The site on UPF0235 protein Cpha266_2081, from Chlorobiaceae, poses a problem of mixed chemistry. Its mostly helical surface puts leucines and a proline beside glutamates and an arginine, so a binder has to cover nonpolar groups while accommodating the charges next to them. Here a 93-residue minibinder was varied against it. All structures and binding effects were computed, and none was measured.

Target sequence: MMISGVEISEKSGSAVFRLKAQPRSSKSAISGAYNGGVKVNLKAAPVDDAANRECCDLFAKVLSVSSSRLTILSGKSSKNKTIKVEGLGAEEVALLLRPYL

Starting binder: GPEREVDALIRAVKAGEPGRPVARFALALYYRDRRALRAFMRHIDEVARLAALIAQGGTPESRRARRRFRRIMSRHLRRHPRAARILRELLAQ

Here is the predicted structure of the unmutated complex.
């Protein structure tokens, strides 16, 4: 599924999408779509556990779910990450992200 | 009419992240009133931008945004009475 330039897929009923981290930013926030994924500003460097925790915390707030339902599937040490949202489908995540894109 | 629901939505927009109440309403419609969702989606980008301006507060631009937001939301809720109930229930939580 494509919404506002972001590709969102499903894996066993859980939405999966890519993000591009902009590290060492002044705040933690979604900054739009980029290359089929979600662009995010993170305060932490992109290559450590703090950045991954910050990313999950940000999307937990945006998607109104516990951060425990968010998993970094790939790119834990990269600016280019793939995230899974347990128990929310692609359409639900698309609607929740829409006002930020 | 829907003025109470719109006032409550504006309060929610000002209380936290301004896009979140808008997104939560859209998700509630996805589950409970798909016809109202389709109608709302035609306006959601403008409604979200107006919510961000409302949240800034204290300026003529913010006041104009609130009037426009109220006009759009009131029209939508008058056309979709079940959506008005859904919004009321959502904001009462």
């Amino acid at each position: 599924m494509m919404i506002s330039g972001v590709e969102i897929s499903e894996k066993s009923g859980s939405a999966v999408f890519r993000l591009k981290a902009q590290p060492r930013s002044s705040k933690s926030a979604i900054s739009g779509a980029y290359n089929g994924g979600v662009k995010v500003n993170l305060k932490a460097a992109p290559v450590d556990d703090a950045a991954n925790r910050e990313c999950c915390d940000l999307f937990a707030k945006v998607l109104s779910v516990s951060s425990s339902r968010l998993t970094i599937l790939s790119g834990k040490s990269s600016k280019n990450k793939t995230i899974k949202v347990e128990g929310l489908g692609a359409e639900e995540v698309a609607l929740l992200l829409r006002p930020y894109l | 009419g829907p003025e109470r629901e719109v006032d409550a939505l504006i309060r929610a927009v000002k209380a936290g992240e301004p896009g979140r109440p808008v997104a939560r309403f859209a998700l509630a419609l996805y589950y409970r009133d798909r016809r109202a969702l389709r109608a709302f989606m035609r306006h959601i980008d403008e409604v979200a931008r107006l919510a961000a301006l409302i949240a800034q507060g204290g300026t003529p631009e913010s006041r104009r945004a609130r009037r426009r937001f109220r006009r759009i939301m009131s029209r939508h809720l008058r056309r979709h009475p079940r959506a008005a109930r859904i919004l009321r229930e959502l904001l009462a939580q």

In the starting model, binder helix 2 laid Ala23 against target Leu96 and Pro99, and Leu27 against target Glu92 and Leu96. Binder Glu17, Arg20, Tyr30 and Tyr31 hydrogen-bonded to target Tyr100, Ser64, Glu91 and Glu92, respectively. From binder helix 3, Met41, Ile44 and Ala48 rested on target Leu95, Arg98 and Pro99, while Asp45 formed a salt bridge with that arginine. Every mutation below was made in the binder, on the running best at that point.

## Variant 1: L27R

L27R was predicted to bind much more weakly than the start. The leucine had covered target Glu92 and Leu96, whereas the arginine variant could not be placed reliably. Arginine might have paired with the glutamate, but putting a charge against Leu96 probably cost too much.

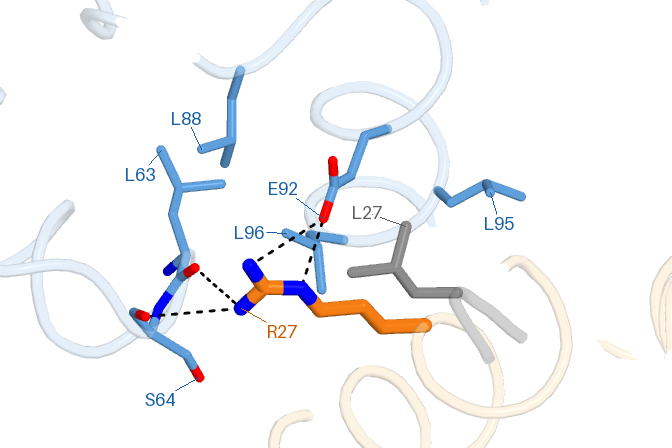
L27R near target Glu92, Leu95 and Leu96, with the old side chain in gray, the new one in orange and target residues in blue. These views use one predicted model apiece and draw its polar contacts as dashes; the discussion ignores those that don't recur across predictions.

## Variant 2: Y31M

With Y31M, predicted affinity was far lower. Binder Tyr31 had both leaned on target Glu92 and hydrogen-bonded to it, and no dependable complex emerged with methionine. Methionine's side chain has no hydrogen-bond donor, which suggested that this carboxylate needed a polar partner.

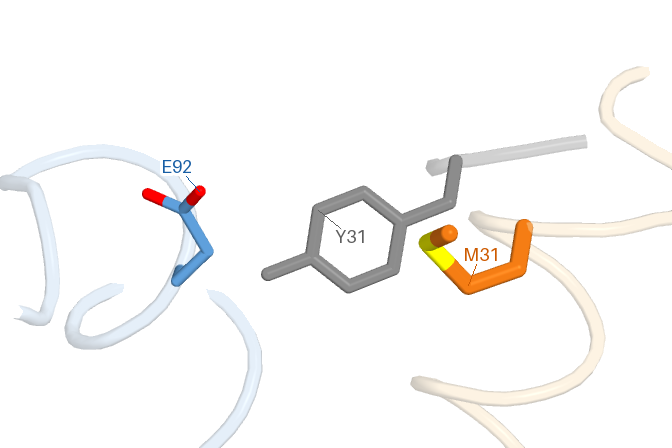
Y31M beside target Glu92.

## Variant 3: L27V and I44W

The pair L27V and I44W came out behind in the prediction. One mutation shortened the side chain lying against target Glu92 and Leu96, and the other set a bulky ring where isoleucine had met target Arg98. The new binding geometry was uncertain, and the two effects could not be separated.

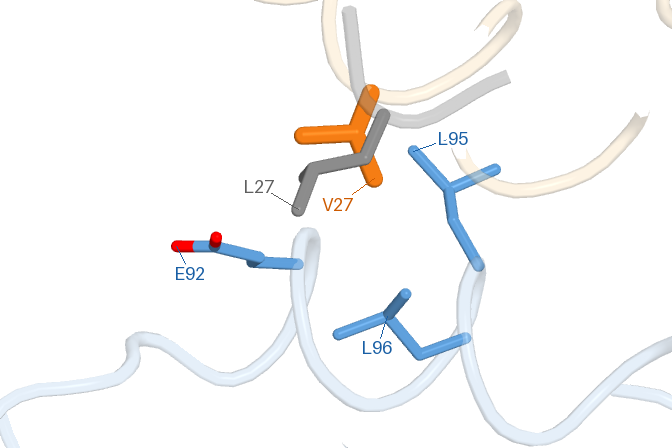
L27V with target Glu92, Leu95 and Leu96.

## Variant 4: L27G and Y30K

Combining L27G with Y30K had a strongly negative predicted effect. Glycine removed the side chain covering target Glu92 and Leu96, while lysine replaced a ring that had spanned target Glu91, Glu92 and Leu95. The binder found no convincing position, plausibly because so much packing surface disappeared at once.

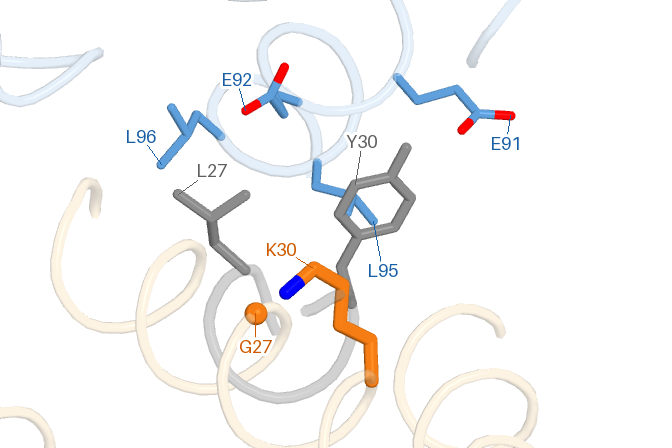
L27G and Y30K overlaid on the earlier pose, with target Glu91, Glu92, Leu95 and Leu96.

## Variant 5: A23W

A23W fell far behind in the prediction. The alanine's methyl group had nestled against target Leu96 and Pro99, and with tryptophan the docking became unreliable. The likely problem was room, since even a hydrophobic side chain can push closely packed helices apart.

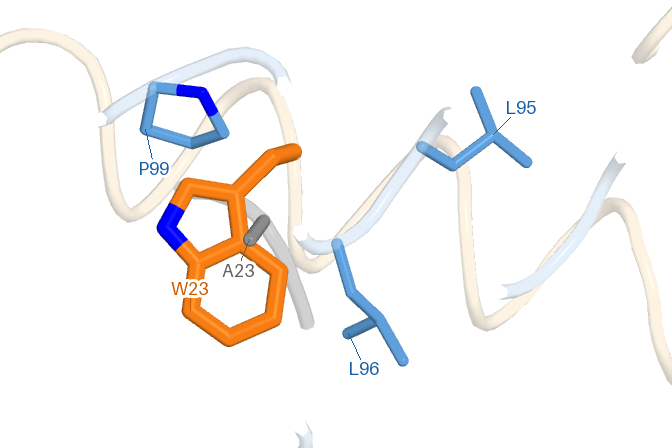
A23W among target Leu95, Leu96 and Pro99.

## Variant 6: L37Y and R64E

Predicted affinity dropped sharply with L37Y and R64E. Binder Leu37 had only grazed target Leu95, and binder Arg64, on helix 4, had made no consistent contact with the target. The variant gave no trustworthy arrangement, and these sparse contacts did not explain the loss.

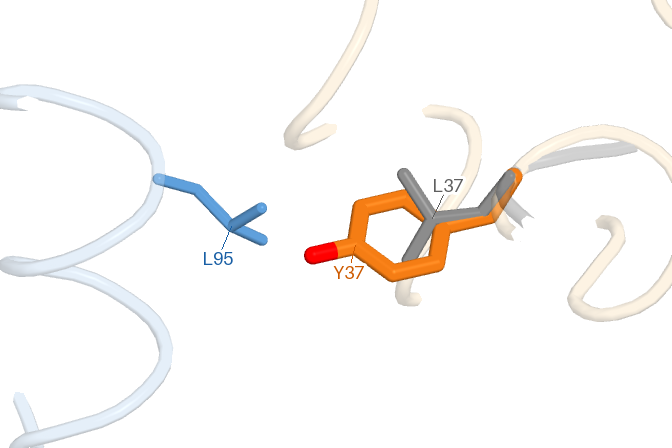
L37Y superimposed on the earlier pose, next to target Leu95.

## Variant 7: G19Q and A23I

G19Q with A23I was predicted to bind more weakly. Binder Gly19 had brushed target Pro99 and Tyr100, one helical turn from where Ala23 met the target. Both side chains grew, so crowding was a reasonable guess, although the model was too uncertain to show new contacts.

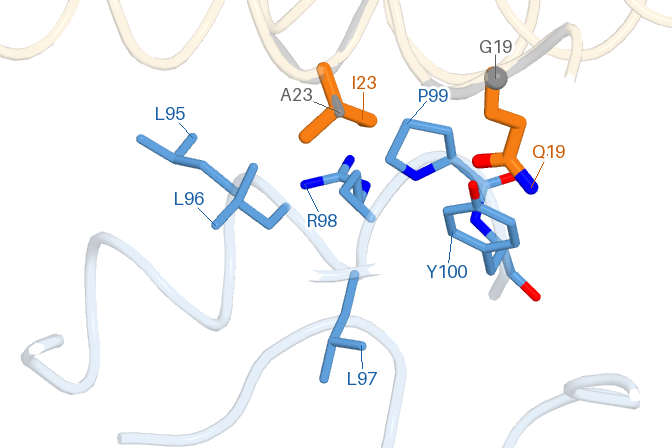
G19Q and A23I laid onto the earlier pose, along target Leu95 through Tyr100.

## Variant 8: R20Q

R20Q was predicted to bind more tightly and replaced the start as the running best. Like the arginine, glutamine hydrogen-bonded to target Ser64, and it added a bond to the backbone of target Lys61. Its shorter, neutral side chain can both donate and accept hydrogen bonds, which may have suited this polar edge better.

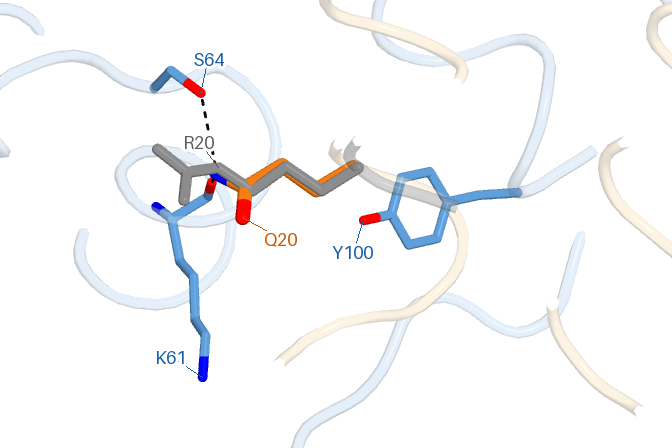
R20Q with target Lys61, Ser64 and Tyr100.

## Variant 9: Y30T and L37I

Adding Y30T and L37I to the R20Q design made predicted affinity much lower. Binder Tyr30 had hydrogen-bonded to target Glu91 and, together with binder Leu37, covered target Leu95. No reliable placement remained. Threonine probably lacked the tyrosine's reach, though the reshaped side chain at 37 could also have contributed.

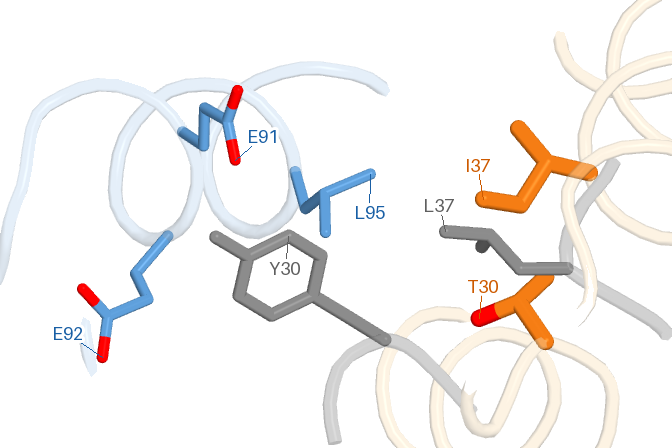
Y30T and L37I overlaid on the earlier pose, facing target Glu91, Glu92 and Leu95.

## Variant 10: A23I and A26E

For A23I plus A26E, the predicted effect was large and negative. Binder Ala23 had fitted against target Leu96 and Pro99, with binder Ala26 just reaching target Leu95, and the new complex was poorly defined. Bulk at 23 was again a suspect, as was a carboxylate beside a leucine.

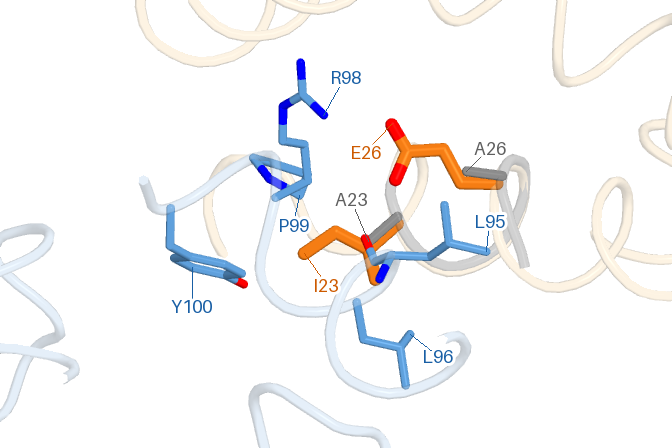
A23I and A26E placed on the earlier pose, near target Leu95, Leu96 and Pro99.

## Variant 11: G19M and D45Q

G19M and D45Q together came out far behind in the prediction. Neutral glutamine could not reproduce the aspartate's salt bridge to target Arg98, and methionine added bulk where glycine had skimmed target Pro99 and Tyr100. Either might have been responsible, and there was no credible docked structure to inspect.

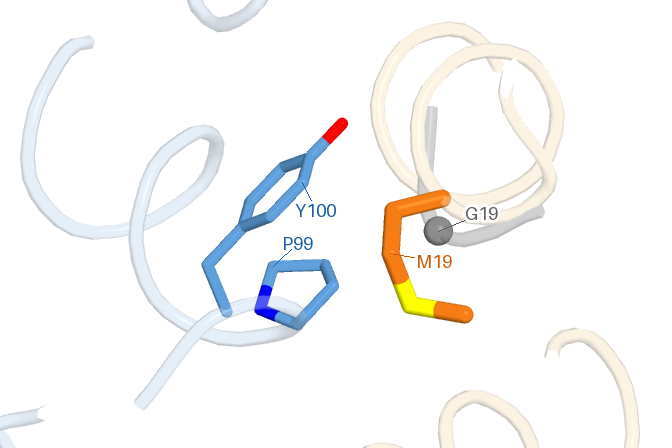
G19M beside target Pro99 and Tyr100.

## Variant 12: R24T

R24T was predicted to bind far more weakly. The arginine had made only glancing contact with target Ser64 and Leu96, yet the threonine variant had no well-defined binding mode. The contacts did not account for this. One possibility was that threonine, a poor helix former, unsettled binder helix 2.

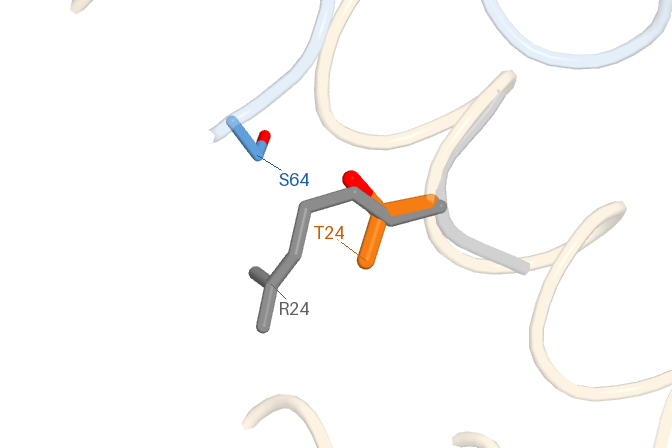
R24T near target Ser64.

## Variant 13: L27V and Y31R

With L27V and Y31R, predicted affinity was higher, and both joined R20Q in the running best. Arginine replaced the tyrosine's hydrogen bond to target Glu92 with a salt bridge. Valine kept contact with target Glu92 and Leu96 and also met Leu95. Nearby, binder Ala26 settled against target Leu95, while binder Tyr30 lost its hydrogen bond to target Glu91.

Together with Y31M, this fitted the idea that target Glu92 favored a polar partner. However, neither mutation was tested alone, and L27V had come out behind when paired with I44W, so the credit belonged to the combination.

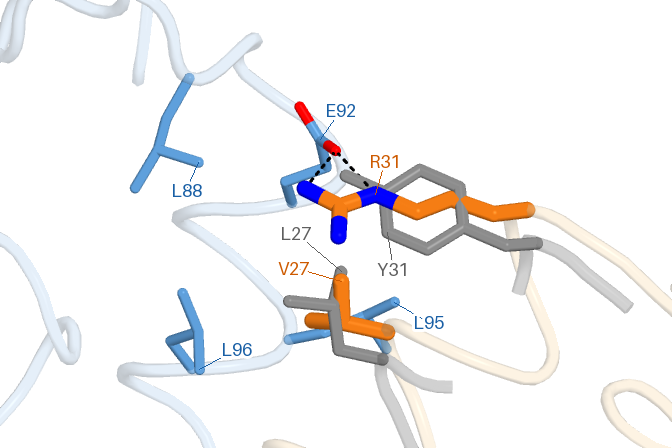
L27V and Y31R with target Leu88, Glu92, Leu95 and Leu96.

## Variant 14: M41D and A48L

M41D with A48L came out ahead in the prediction, and both were carried forward. Binder Met41 had been lying against target Leu95 and Arg98, and aspartate instead formed a salt bridge with the arginine. Leucine at 48 kept the alanine's contact with target Pro99 and extended to Arg98. Although binder Gln20 lost its bond to target Ser64, charge pairing and broader packing together apparently outweighed that.

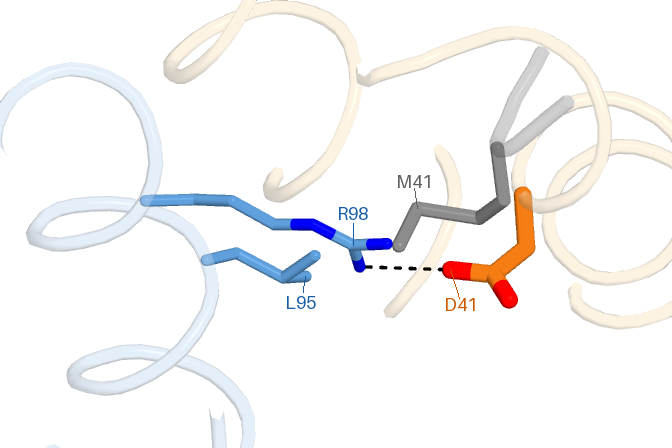
M41D beside target Leu95 and Arg98.

## Variant 15: Y30N and I44W

The predicted effect of Y30N and I44W was strongly negative. Asparagine still touched target Glu91 and Leu95 but gave up the tyrosine's contact with Glu92, while tryptophan rested on target Arg98 as isoleucine had. A new salt bridge from binder Arg34 to target Glu91 did not compensate. Reduced coverage at 30, excess bulk at 44, or both may have been the cause.

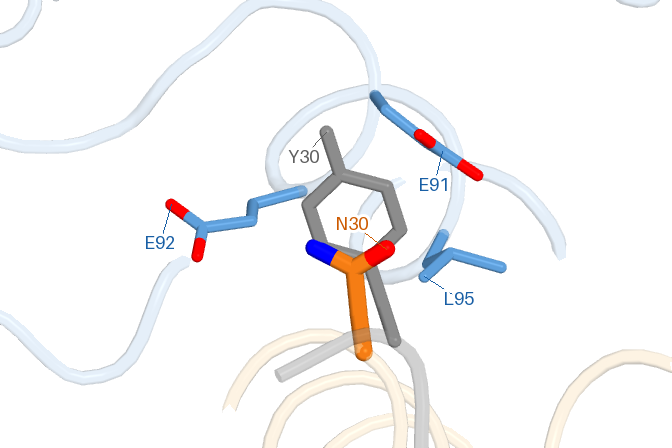
Y30N with target Glu91, Glu92 and Leu95.

## Variant 16: Y30R and D41G

Y30R and D41G lowered predicted affinity. Arginine gained a salt bridge to target Glu91 but lost the ring's packing against target Glu92 and Leu95. Glycine gave up the bridge to target Arg98 and made no lasting contact. Exchanging one ion pair for another while shedding packing seemed a poor trade.

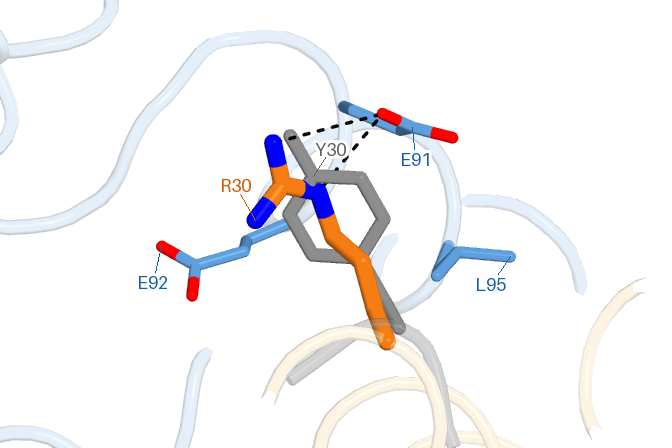
Y30R facing target Glu91, Glu92 and Leu95.

## Variant 17: G19F

G19F was predicted to bind much more weakly. Glycine had scarcely reached target Pro99, whereas phenylalanine lay against both Pro99 and Tyr100, and binder Gln20 regained its bond to target Ser64. However, binder Ala23 lost its packing against target Pro99, as did binder Leu48 against target Arg98. The ring may have acted as a wedge, making its own contacts at the expense of others.

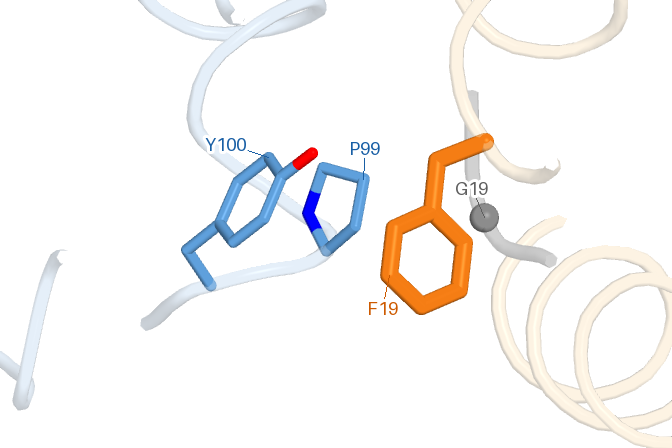
G19F next to target Pro99 and Tyr100.

## The overall best and what the predictions favored

Variant 14 was the best design, carrying R20Q, L27V, Y31R, M41D and A48L. Its interface was modelled with confidence, and its predicted affinity was far higher than that of the start.

Final binder: GPEREVDALIRAVKAGEPGQPVARFAVALYRRDRRALRAFDRHIDEVLRLAALIAQGGTPESRRARRRFRRIMSRHLRRHPRAARILRELLAQ

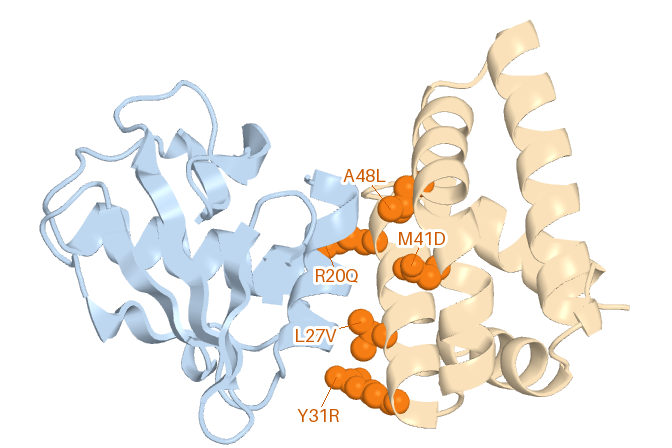
The whole final complex, with the target in pale blue, the binder in pale orange and side chains that differ from the start as orange spheres.

The predictions favored a compact nonpolar center on binder helix 2, with Ala23, Ala26 and Val27 covering the patch formed by target Leu95, Leu96 and Pro99. Beside them, the broad ring of binder Tyr30 spanned target Glu91, Glu92 and Leu95. At the edges, the preferred side chains were polar: binder Gln20 for the backbone of target Lys61, and a positive Arg31 for target Glu92. Target Arg98 was best served by both kinds of chemistry from binder helix 3, with Asp41 and Asp45 matching its charge and aliphatic Ile44 and Leu48 packing alongside.

The clearest things to avoid, judging from single mutations, were large rings at binder positions 19 and 23, threonine at 24, arginine at 27 and methionine at 31. Replacing binder Tyr30, removing either aspartate, or introducing glutamate at 26 or tryptophan at 44 was also disfavored, though only ever tested alongside another change. Overall, the predictions favored small side chains where the helices came closest, with complementary charges around them.